Single-Residue Swaps in a Minibinder for a Pentacotripeptide-Repeat Target

The target is the pentacotripeptide-repeat region of a PRORP domain-containing protein from Pentapetalae; the sequence shown may be only one domain of it.

Target sequence: MLEKGPEPNLISYSCLIDGYFKSQNLENAFELYEELLNRKISPNIVCYSILTDGLCKRGLMTEASLAFHCAKDRRLVPDVIAYAILILGYCKVGNVVEGQMWYERMLRDGIVPDDVMKTTIVEPYLKRD

Starting binder sequence, 82 residues: MTFEEAYSFIERNRGKLTSAEGLRLLFVFRRYVERELAEGSYSEDSEDEKLSFLFSVQSNFYPDRGPDELFEESKRELRSLR

Co-folded model of the target and the binder:
């Protein structure tokens, strides 16, 4: 029972990475992500969404889109939350054209927007008028 | 990996960067800039080199965008780190 000490796992890394992003410590967040990969722990879509969201909130949109593509390269299937993170991120930095392009990509990938995305992203940023 | 090594890697692999390589290169760049800011050694004299780095990464992943658009995005990204 004494060996219940932390053997790091994906959930533990994801929580710590998220915590470092929320405390504005991007360097430690990235170091934990690299450590997770070096230990050969496979990130899931939730982990990549934490990474993407933390990058978006800092306005690091190229990094955020590359993190999203890393997930797809690992054959993870993005969900509506993963797309919403990027679309909102682009809209908030003022790149509504790219936000619209990502929204259309989401639709082409067969992901249907939920009511939250319609209210928080589509209506305020992506209206045609 | 140093900033100079990262820049050389981009030039050797122009047009061939994977998403994972691009992300790591941008992490190296961010770490480099943040250390300069923390040490008080950030100089506007080196901003052209920093913008050139960002431009090179972005042109690899957005090859159909015009150079003015890529340059403006590179400026926005650099400002986001400060």
């Amino acid at each position: 029972m004494l060996e219940k000490g932390p053997e790091p796992n994906l959930i533990s890394y994801s929580c710590l990475i998220d915590g470092y992003f929320k405390s504005q410590n991007l360097e430690n967040a990235f170091e934990l992500y690299e450590e997770l990969l070096n230990r050969k722990i496979s990130p899931n879509i939730v982990c990549y969404s934490i990474l993407t969201d933390g990058l978006c909130k800092r306005g690091l949109m190229t990094e955020a889109s590359l993190a999203f593509h890393c997930a797809k390269d690992r054959r993870l299937v993005p969900d509506v939350i993963a797309y919403a993170i990027l679309i909102l991120g682009y809209c908030k930095v003022g790149n509504v054209v790219e936000g619209q392009m990502w929204y259309e990509r989401m639709l082409r990938d067969g992901i249907v927007p939920d009511d939250v995305m319609k209210t928080t992203i589509v209506e305020p940023y992506l209206k045609r008028d | 990996m140093t900033f100079e090594e990262a820049y050389s890697f981009i030039e050797r692999n122009r047009g061939k960067l994977t998403s994972a390589e691009g992300l790591r290169l941008l992490f190296v760049f961010r770490r480099y800039v943040e250390r300069e800011l923390a040490e008080g050694s950030y100089s506007e004299d080196s901003e052209d080199e920093k913008l050139s780095f960002l431009f090179s990464v972005q042109s690899n992943f957005y090859p159909d965008r015009g150079p003015d658009e890529l340059f403006e995005e590179s400026k926005r990204e650099l400002r986001s780190l400060r």

All structures and outcomes described here were computed by a structure prediction model, and none has been checked at the bench.

1. The first swap, made in the starting design, was L81S. With it, the binder was predicted to bind the target more avidly, by a plain margin. Leu81 lies in the binder's helix 4, near the end of the chain, and neither it nor the serine that replaced it made a lasting contact with the target. The one recorded gain was next door, where the side chain of the binder's Ser80 formed a hydrogen bond to the backbone of the target's Gly59. Serine is polar and leucine is not, which may suit an exposed position, but the contacts do not settle the cause. L81S became part of the parent sequence.

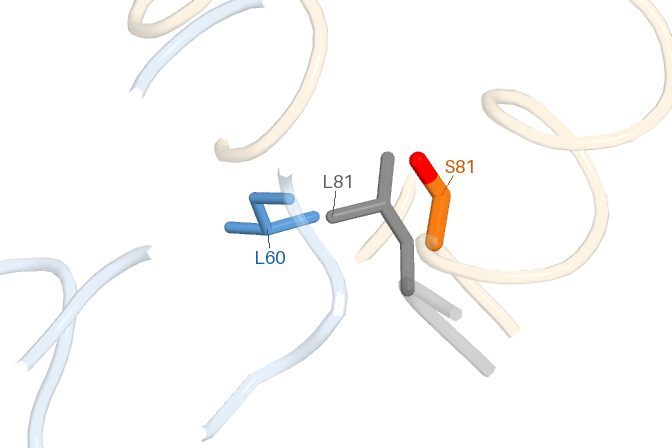
Close-up of L81S beside Leu60 of the target, with the old side chain in gray, the new one in orange and the target residue in blue. Each close-up shows one of several predicted models, with close polar atoms joined by dashes; the discussion ignores those that don't recur across predictions.

2. L26I vs. the parent sequence: much weaker, as modelled. Leu26 sits in the binder's helix 2, where it rested against the target's Thr62 and Glu63. Isoleucine has the same number of atoms and is just as greasy, yet it kept only the Glu63 contact. Neighboring Leu23 and Phe27 picked up new contacts with the target's Leu66, Leu26 and Leu55, and these did not make up the difference. A likely reason is that the side chain's shape matters here as well as its greasiness. The swap was dropped.

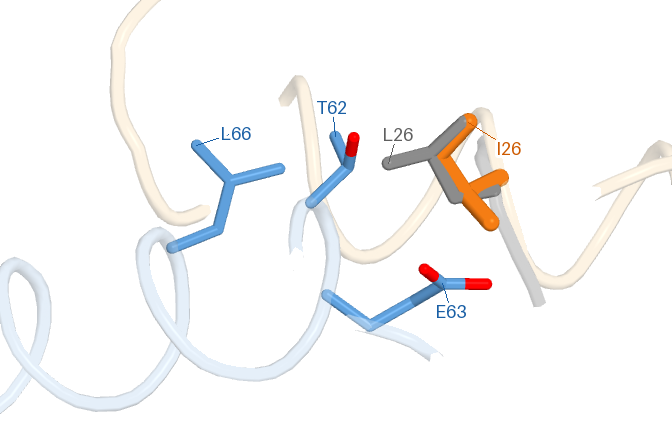
Close-up of L26I with Thr62, Glu63 and Leu66 of the target.

3. The E77T variant looked like a worse binder than the parent sequence in the predictions. Glu77, in the binder's helix 4, used its side chain to hydrogen-bond both to the target's Thr62 and to the backbone of Met61 and Thr62, although it also lay near the negative charge of the target's Glu63. Threonine removed that unfavorable pairing but lost all of the hydrogen bonds, keeping only a marginal contact with Glu63. Threonine is shorter than glutamate, and probably could not replace what the longer acid had been doing. The parent sequence kept Glu77.

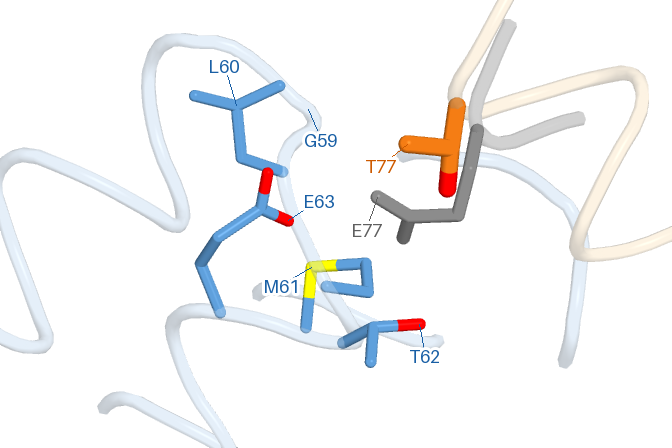
Close-up of E77T with Gly59, Leu60, Met61, Thr62 and Glu63 of the target.

4. The next swap was at the same position: E77R. Relative to the parent sequence, predicted binding deteriorated. Arginine reversed the charge and formed a salt bridge with the target's Glu63, which looks attractive on paper. However, the hydrogen bonds to Met61 and Thr62 disappeared, and the binder's Arg30 gave up its own salt bridge with Glu63. The new ion pair therefore seems to have replaced an existing one, at the cost of the hydrogen bonds. Glu77 was retained again.

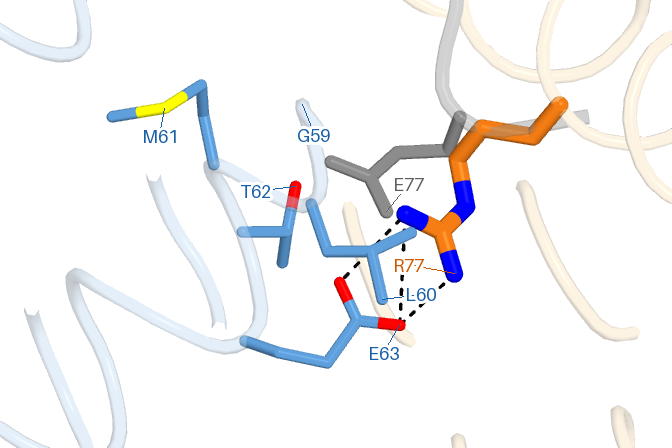
Close-up of E77R with Gly59, Leu60, Met61, Thr62 and Glu63 of the target.

5. With A20K, the binder was expected to bind the target just as before. Ala20 is in the binder's helix 2, at the margin of the interface, where it made only slight contact with the target's Cys70. Lysine, much longer and positively charged, made equally slight contact with Cys70 and with the target's Leu37. With so little gained or lost, an even result is unsurprising. The swap was not carried forward.

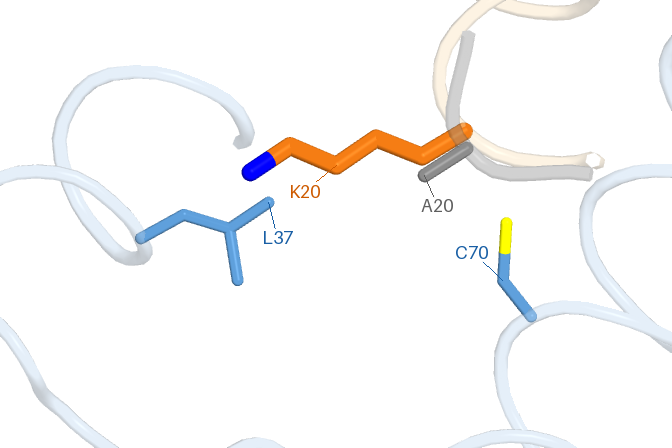
Close-up of A20K with Leu37 and Cys70 of the target.

6. A20T followed, and relative to the parent sequence its predicted binding deteriorated. Threonine is only a little larger than alanine, and it touched the target's Cys70 as lightly as alanine had. No other contact was recorded as changing. The contacts do not explain this result, and size alone cannot, since the far bulkier lysine had been tolerated in the previous step. Alanine stayed.

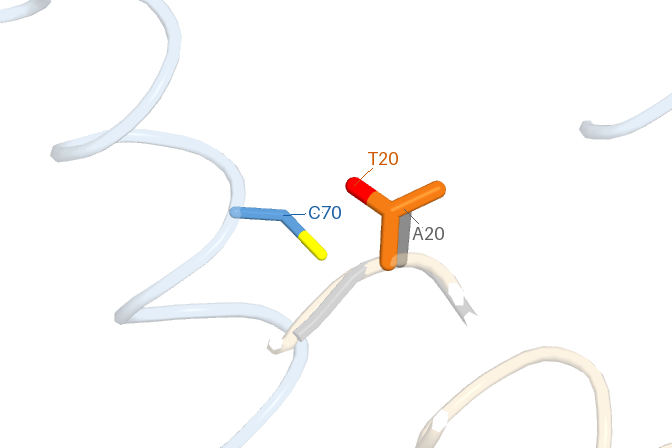
Close-up of A20T with Cys70 of the target.

7. Y62I vs. the parent sequence: far weaker, according to the model. Tyr62 lies in a loop of the binder, and it held a hydrogen bond to the target's Ser65. Isoleucine is greasy and has no hydroxyl group, so that bond was lost, leaving only a faint contact with the target's Glu98. The binder's Leu23 gained a contact with the target's Leu66, which did not compensate. The loss of tyrosine's polar group, its ring, or both could account for the drop. Tyr62 was kept.

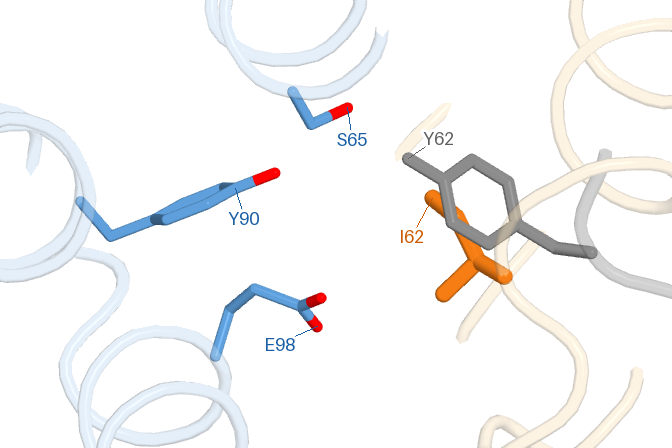
Close-up of Y62I with Ser65, Tyr90 and Glu98 of the target.

8. The F61E variant looked like neither a better nor a worse binder than the parent sequence, as computed. Phe61, in the binder's helix 3, lay against the target's Leu66. Glutamate still touched Leu66, reached Thr62 as well, and hydrogen-bonded to the target's Ser65 and His69. Elsewhere the changes were mixed: the binder's Tyr62 exchanged Ser65 for Tyr90 as its hydrogen-bonding partner, Arg76 gained contacts with Gly59 and Val93, and Arg31 lost its salt bridge with the target's Glu27. New polar contacts may have paid for the lost aromatic ring. Phe61 remained in the parent sequence.

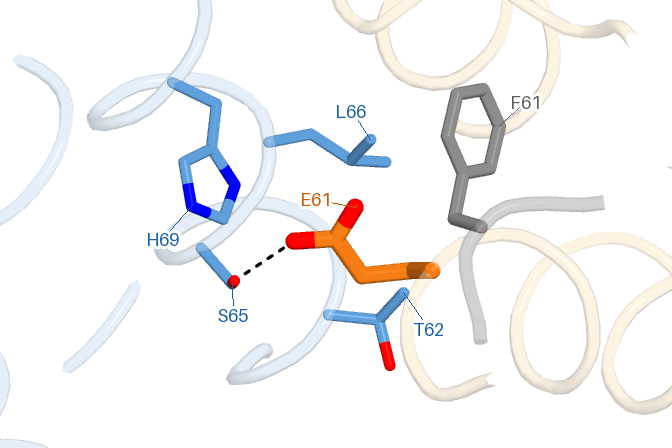
Close-up of F61E with Thr62, Ser65, Leu66 and His69 of the target.

9. For E34D, predicted binding persisted essentially unchanged relative to the parent sequence. The binder's Glu34, in helix 2, made only marginal contact with the target's Leu26 and Arg58. Aspartate carries the same charge on a shorter side chain, and it made no lasting contact at all. The binder's Arg31 also lost its salt bridge with the target's Glu27, without a visible penalty. The position appears to contribute little. The parent sequence was left alone.

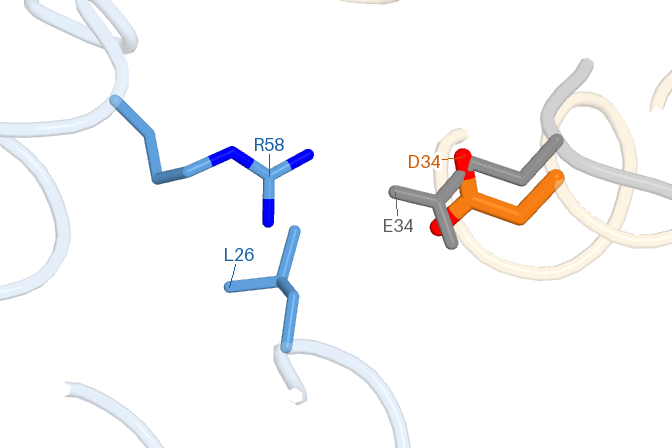
Close-up of E34D with Leu26 and Arg58 of the target.

10. With R65D, the binder was predicted to bind the target less avidly. Arg65 sits in a loop of the binder, where it formed a salt bridge with the target's Glu98. Aspartate has the opposite charge, so the salt bridge could not survive, and no other contact took its place. The disturbance extended to the binder's Glu77, which lost its hydrogen bonds to Met61 and Thr62. Placing an acid where the target already offers one is a plausible reason for the decline. Arg65 was retained.

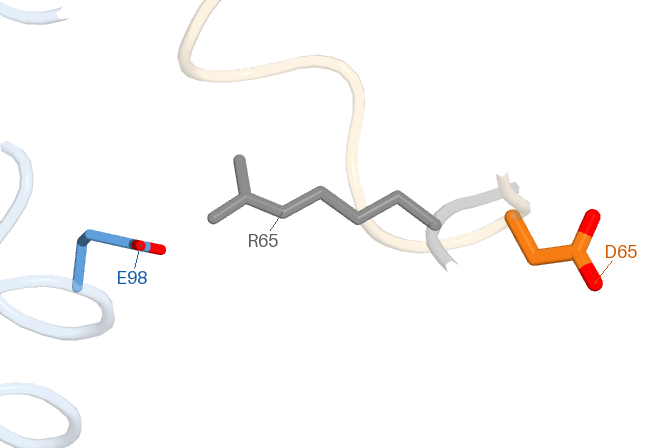
Close-up of R65D with Glu98 of the target.

11. E73T vs. the parent sequence: stronger, by a plain margin in the predictions. Glu73, in the binder's helix 4, had a hydrogen bond to the target's Asn95. Threonine made no lasting contact, and the hydrogen bond between the binder's Ser80 and the backbone of Gly59 was lost too. The design thus improved while its listed contacts shrank, and those contacts offer no explanation. The result also suggests that the Ser80 bond seen in the first step is not essential. E73T joined L81S in the parent sequence.

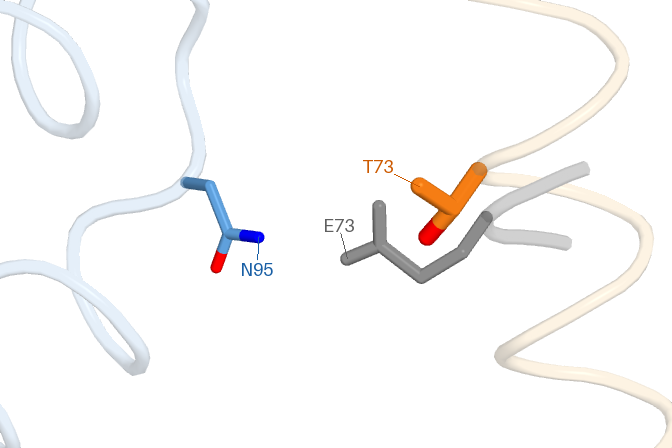
Close-up of E73T with Asn95 of the target.

12. The F61V variant looked like a much worse binder than the parent sequence, as modelled. This swap returned to the helix 3 position where glutamate had held its own. Valine kept the contact with the target's Leu66, and the binder's Leu23 gained one there as well. But valine is smaller than phenylalanine and has no ring, and unlike glutamate it cannot form hydrogen bonds through its side chain. It probably gave up the bulk of one without gaining the polarity of the other. Phe61 stayed.

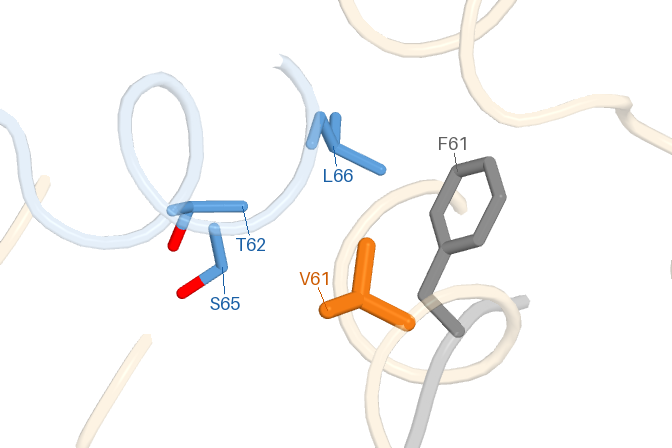
Close-up of F61V with Thr62, Ser65 and Leu66 of the target.

13. R24N came next, and relative to the parent sequence predicted binding deteriorated. The binder's Arg24, in helix 2, formed a salt bridge with the target's Glu34. Asparagine is shorter and uncharged, and it had only slight contact with that glutamate. The binder's Arg30 also lost its contact with the target's Leu26. Loss of the positive charge facing Glu34 is the simplest reading. The swap was rejected.

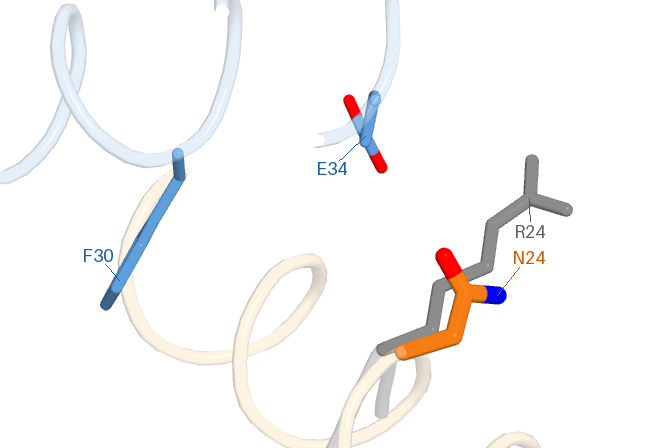
Close-up of R24N with Phe30 and Glu34 of the target.

14. With G22A, the binder was expected to bind the target far less avidly. Gly22 lies in the binder's helix 2 and came only lightly into contact with the target's Leu66. Alanine adds a single methyl group, which made firmer contact with Leu66, and the binder's Leu23 gained a contact there too. More greasy contact nevertheless came with a large predicted loss. Perhaps there is too little room here for any side chain, though the contacts alone do not prove it. Glycine was kept.

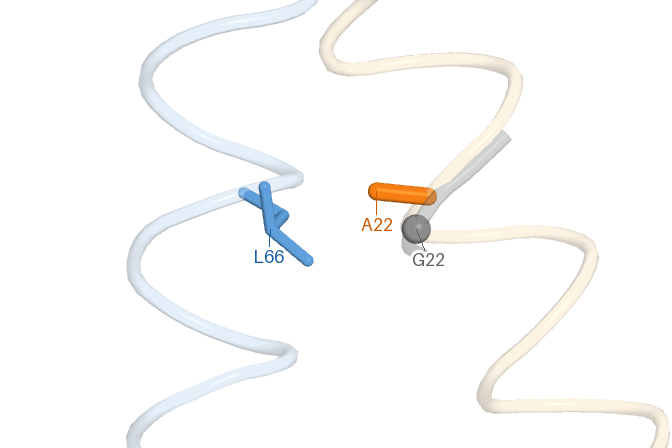
Close-up of G22A with Leu66 of the target.

15. E77L vs. the parent sequence: weaker, by computation. Leucine was the third replacement tried at this helix 4 position. It still lay against the target's Thr62, but it could not form the hydrogen bonds that Glu77 made to Met61 and Thr62. The binder's Gln58 lost some contact with Thr62, while Arg31 gained a salt bridge with the target's Glu34. Threonine, arginine and leucine had all given up the same hydrogen bonds, and all were predicted to be worse. Glu77 remained.

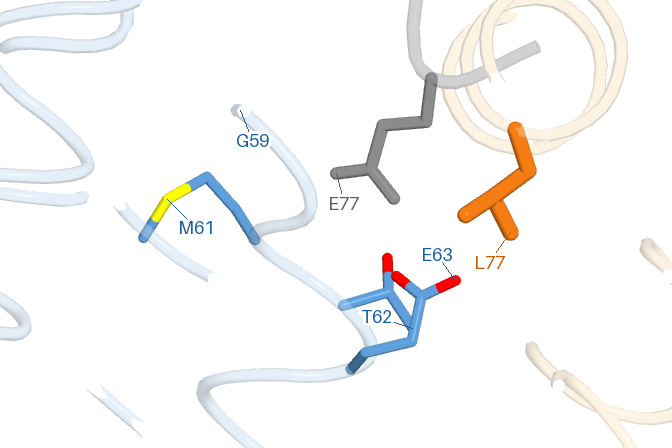
Close-up of E77L with Gly59, Met61, Thr62 and Glu63 of the target.

16. The S19E variant looked like a far worse binder than the parent sequence in the predictions. Ser19, in the binder's helix 2, rested against the target's His69. Glutamate kept that contact and added Leu66, but it also brought a negative charge near the target's Asp73. Repulsion between the two acids is a likely contributor, and the larger side chain may be another. The return of the hydrogen bond from the binder's Ser80 to Gly59 did not rescue the design. Ser19 stayed.

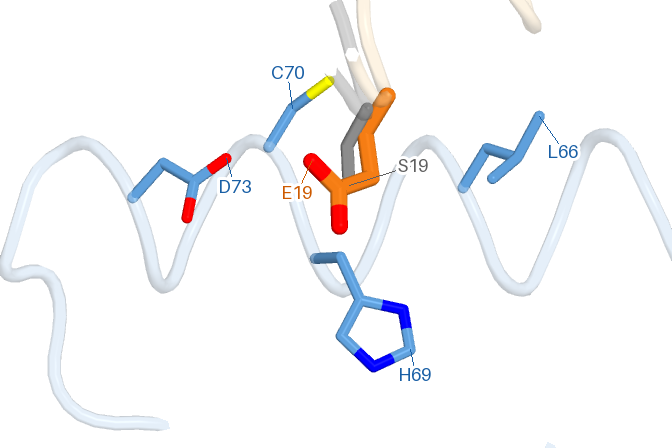
Close-up of S19E with Leu66, His69, Cys70 and Asp73 of the target.

17. With E34S, the binder was predicted to bind the target about as well as before. In the current parent sequence, the binder's Glu34 formed a salt bridge with the target's Arg58 but also sat near the negative charge of the target's Glu27. Serine, small and uncharged, removed both interactions and kept only a slight contact with Glu27. The favorable and unfavorable charge effects may roughly have cancelled. As with aspartate earlier, the position tolerated the change, and the parent sequence did not move.

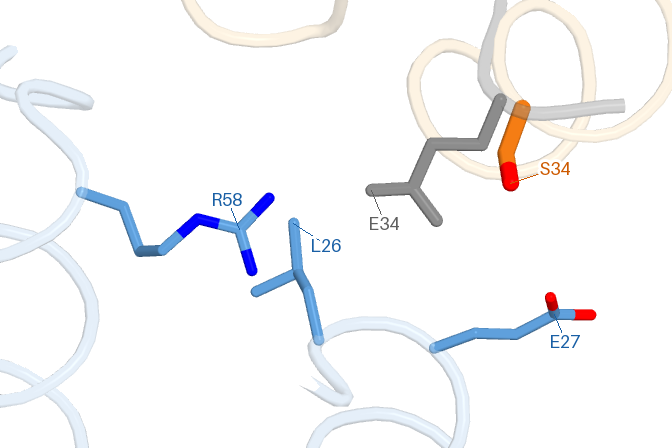
Close-up of E34S with Leu26, Glu27 and Arg58 of the target.

18. A20N was the third swap at this helix 2 position, and relative to the parent sequence its modelled binding deteriorated. Asparagine formed a hydrogen bond to the target's Tyr33 and made fuller contact with Cys70, while the binder's Ser80 again bonded to the backbone of Gly59. On contacts alone this should have been an improvement, so they do not explain the result. A new hydrogen bond is evidently no guarantee of a better prediction. Alanine was retained.

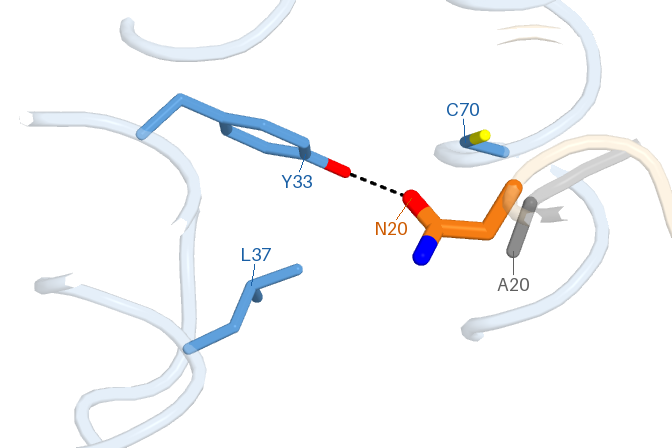
Close-up of A20N with Tyr33, Leu37 and Cys70 of the target.

19. L26S vs. the parent sequence: much weaker, as predicted. Serine is smaller than leucine and polar, and at this helix 2 position it lost the contact with the target's Thr62 while keeping the one with Glu63. Isoleucine had shown the same pattern. The binder's Leu23 gained a contact with Leu66, again without compensating. Leucine seems to fill this spot in a way that neither replacement could. The swap was dropped.

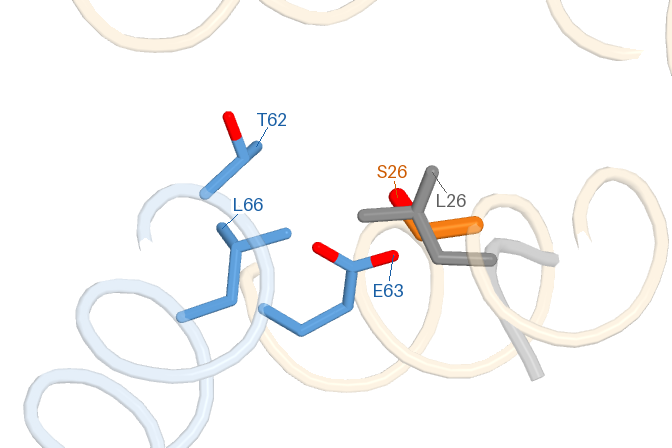
Close-up of L26S with Thr62, Glu63 and Leu66 of the target.

The best design overall was therefore the starting sequence carrying L81S/E73T, and it was predicted to be a far better binder than the start.

Final binder sequence: MTFEEAYSFIERNRGKLTSAEGLRLLFVFRRYVERELAEGSYSEDSEDEKLSFLFSVQSNFYPDRGPDELFETSKRELRSSR

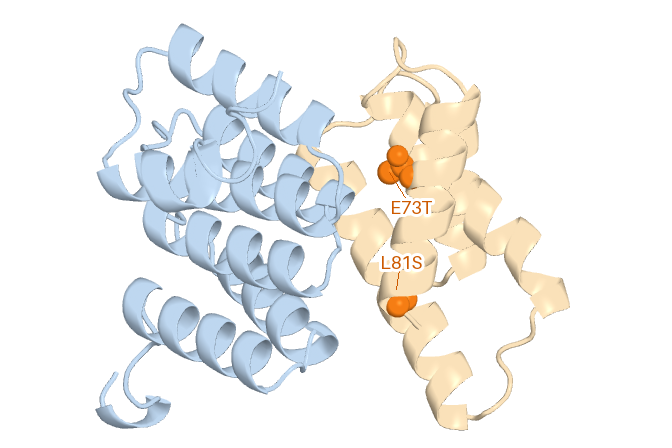
The whole final complex, with the target in pale blue, the binder in pale orange and the side chains that differ from the start as orange spheres.

What this target wants from a binder

The predictions favor a binder whose helix 2 lies against the target with a few precise side chains. Position 26 should be leucine, since both isoleucine and serine lost the contact with Thr62 and fell far behind. Position 22 should stay glycine, and position 19 should stay small and uncharged, away from Asp73; each of these rests on a single swap. Position 24 calls for a positive charge to meet the target's Glu34.

Beyond helix 2, position 77 favors glutamate, whose hydrogen bonds to Met61 and Thr62 outweighed its closeness to Glu63 in all three comparisons. Position 62 favors tyrosine over isoleucine, and position 65 favors arginine opposite Glu98. At position 61, phenylalanine and glutamate were about equal, while valine was far worse.

Some positions are more forgiving. The binder's Glu34 could become aspartate or serine at no predicted cost. Position 20 accepted lysine but not threonine or asparagine, for reasons the contacts do not show. The two swaps that helped, L81S and E73T, both put a small polar residue in helix 4 where it made no lasting contact, so residues outside the main contact surface also deserve attention.

The predictions advise against placing acids near the target's Asp73 or Glu98, and against trading the hydrogen bonds of Glu77 for a salt bridge or a greasy contact. They also warn against counting contacts: several swaps gained them and were still predicted to bind less well.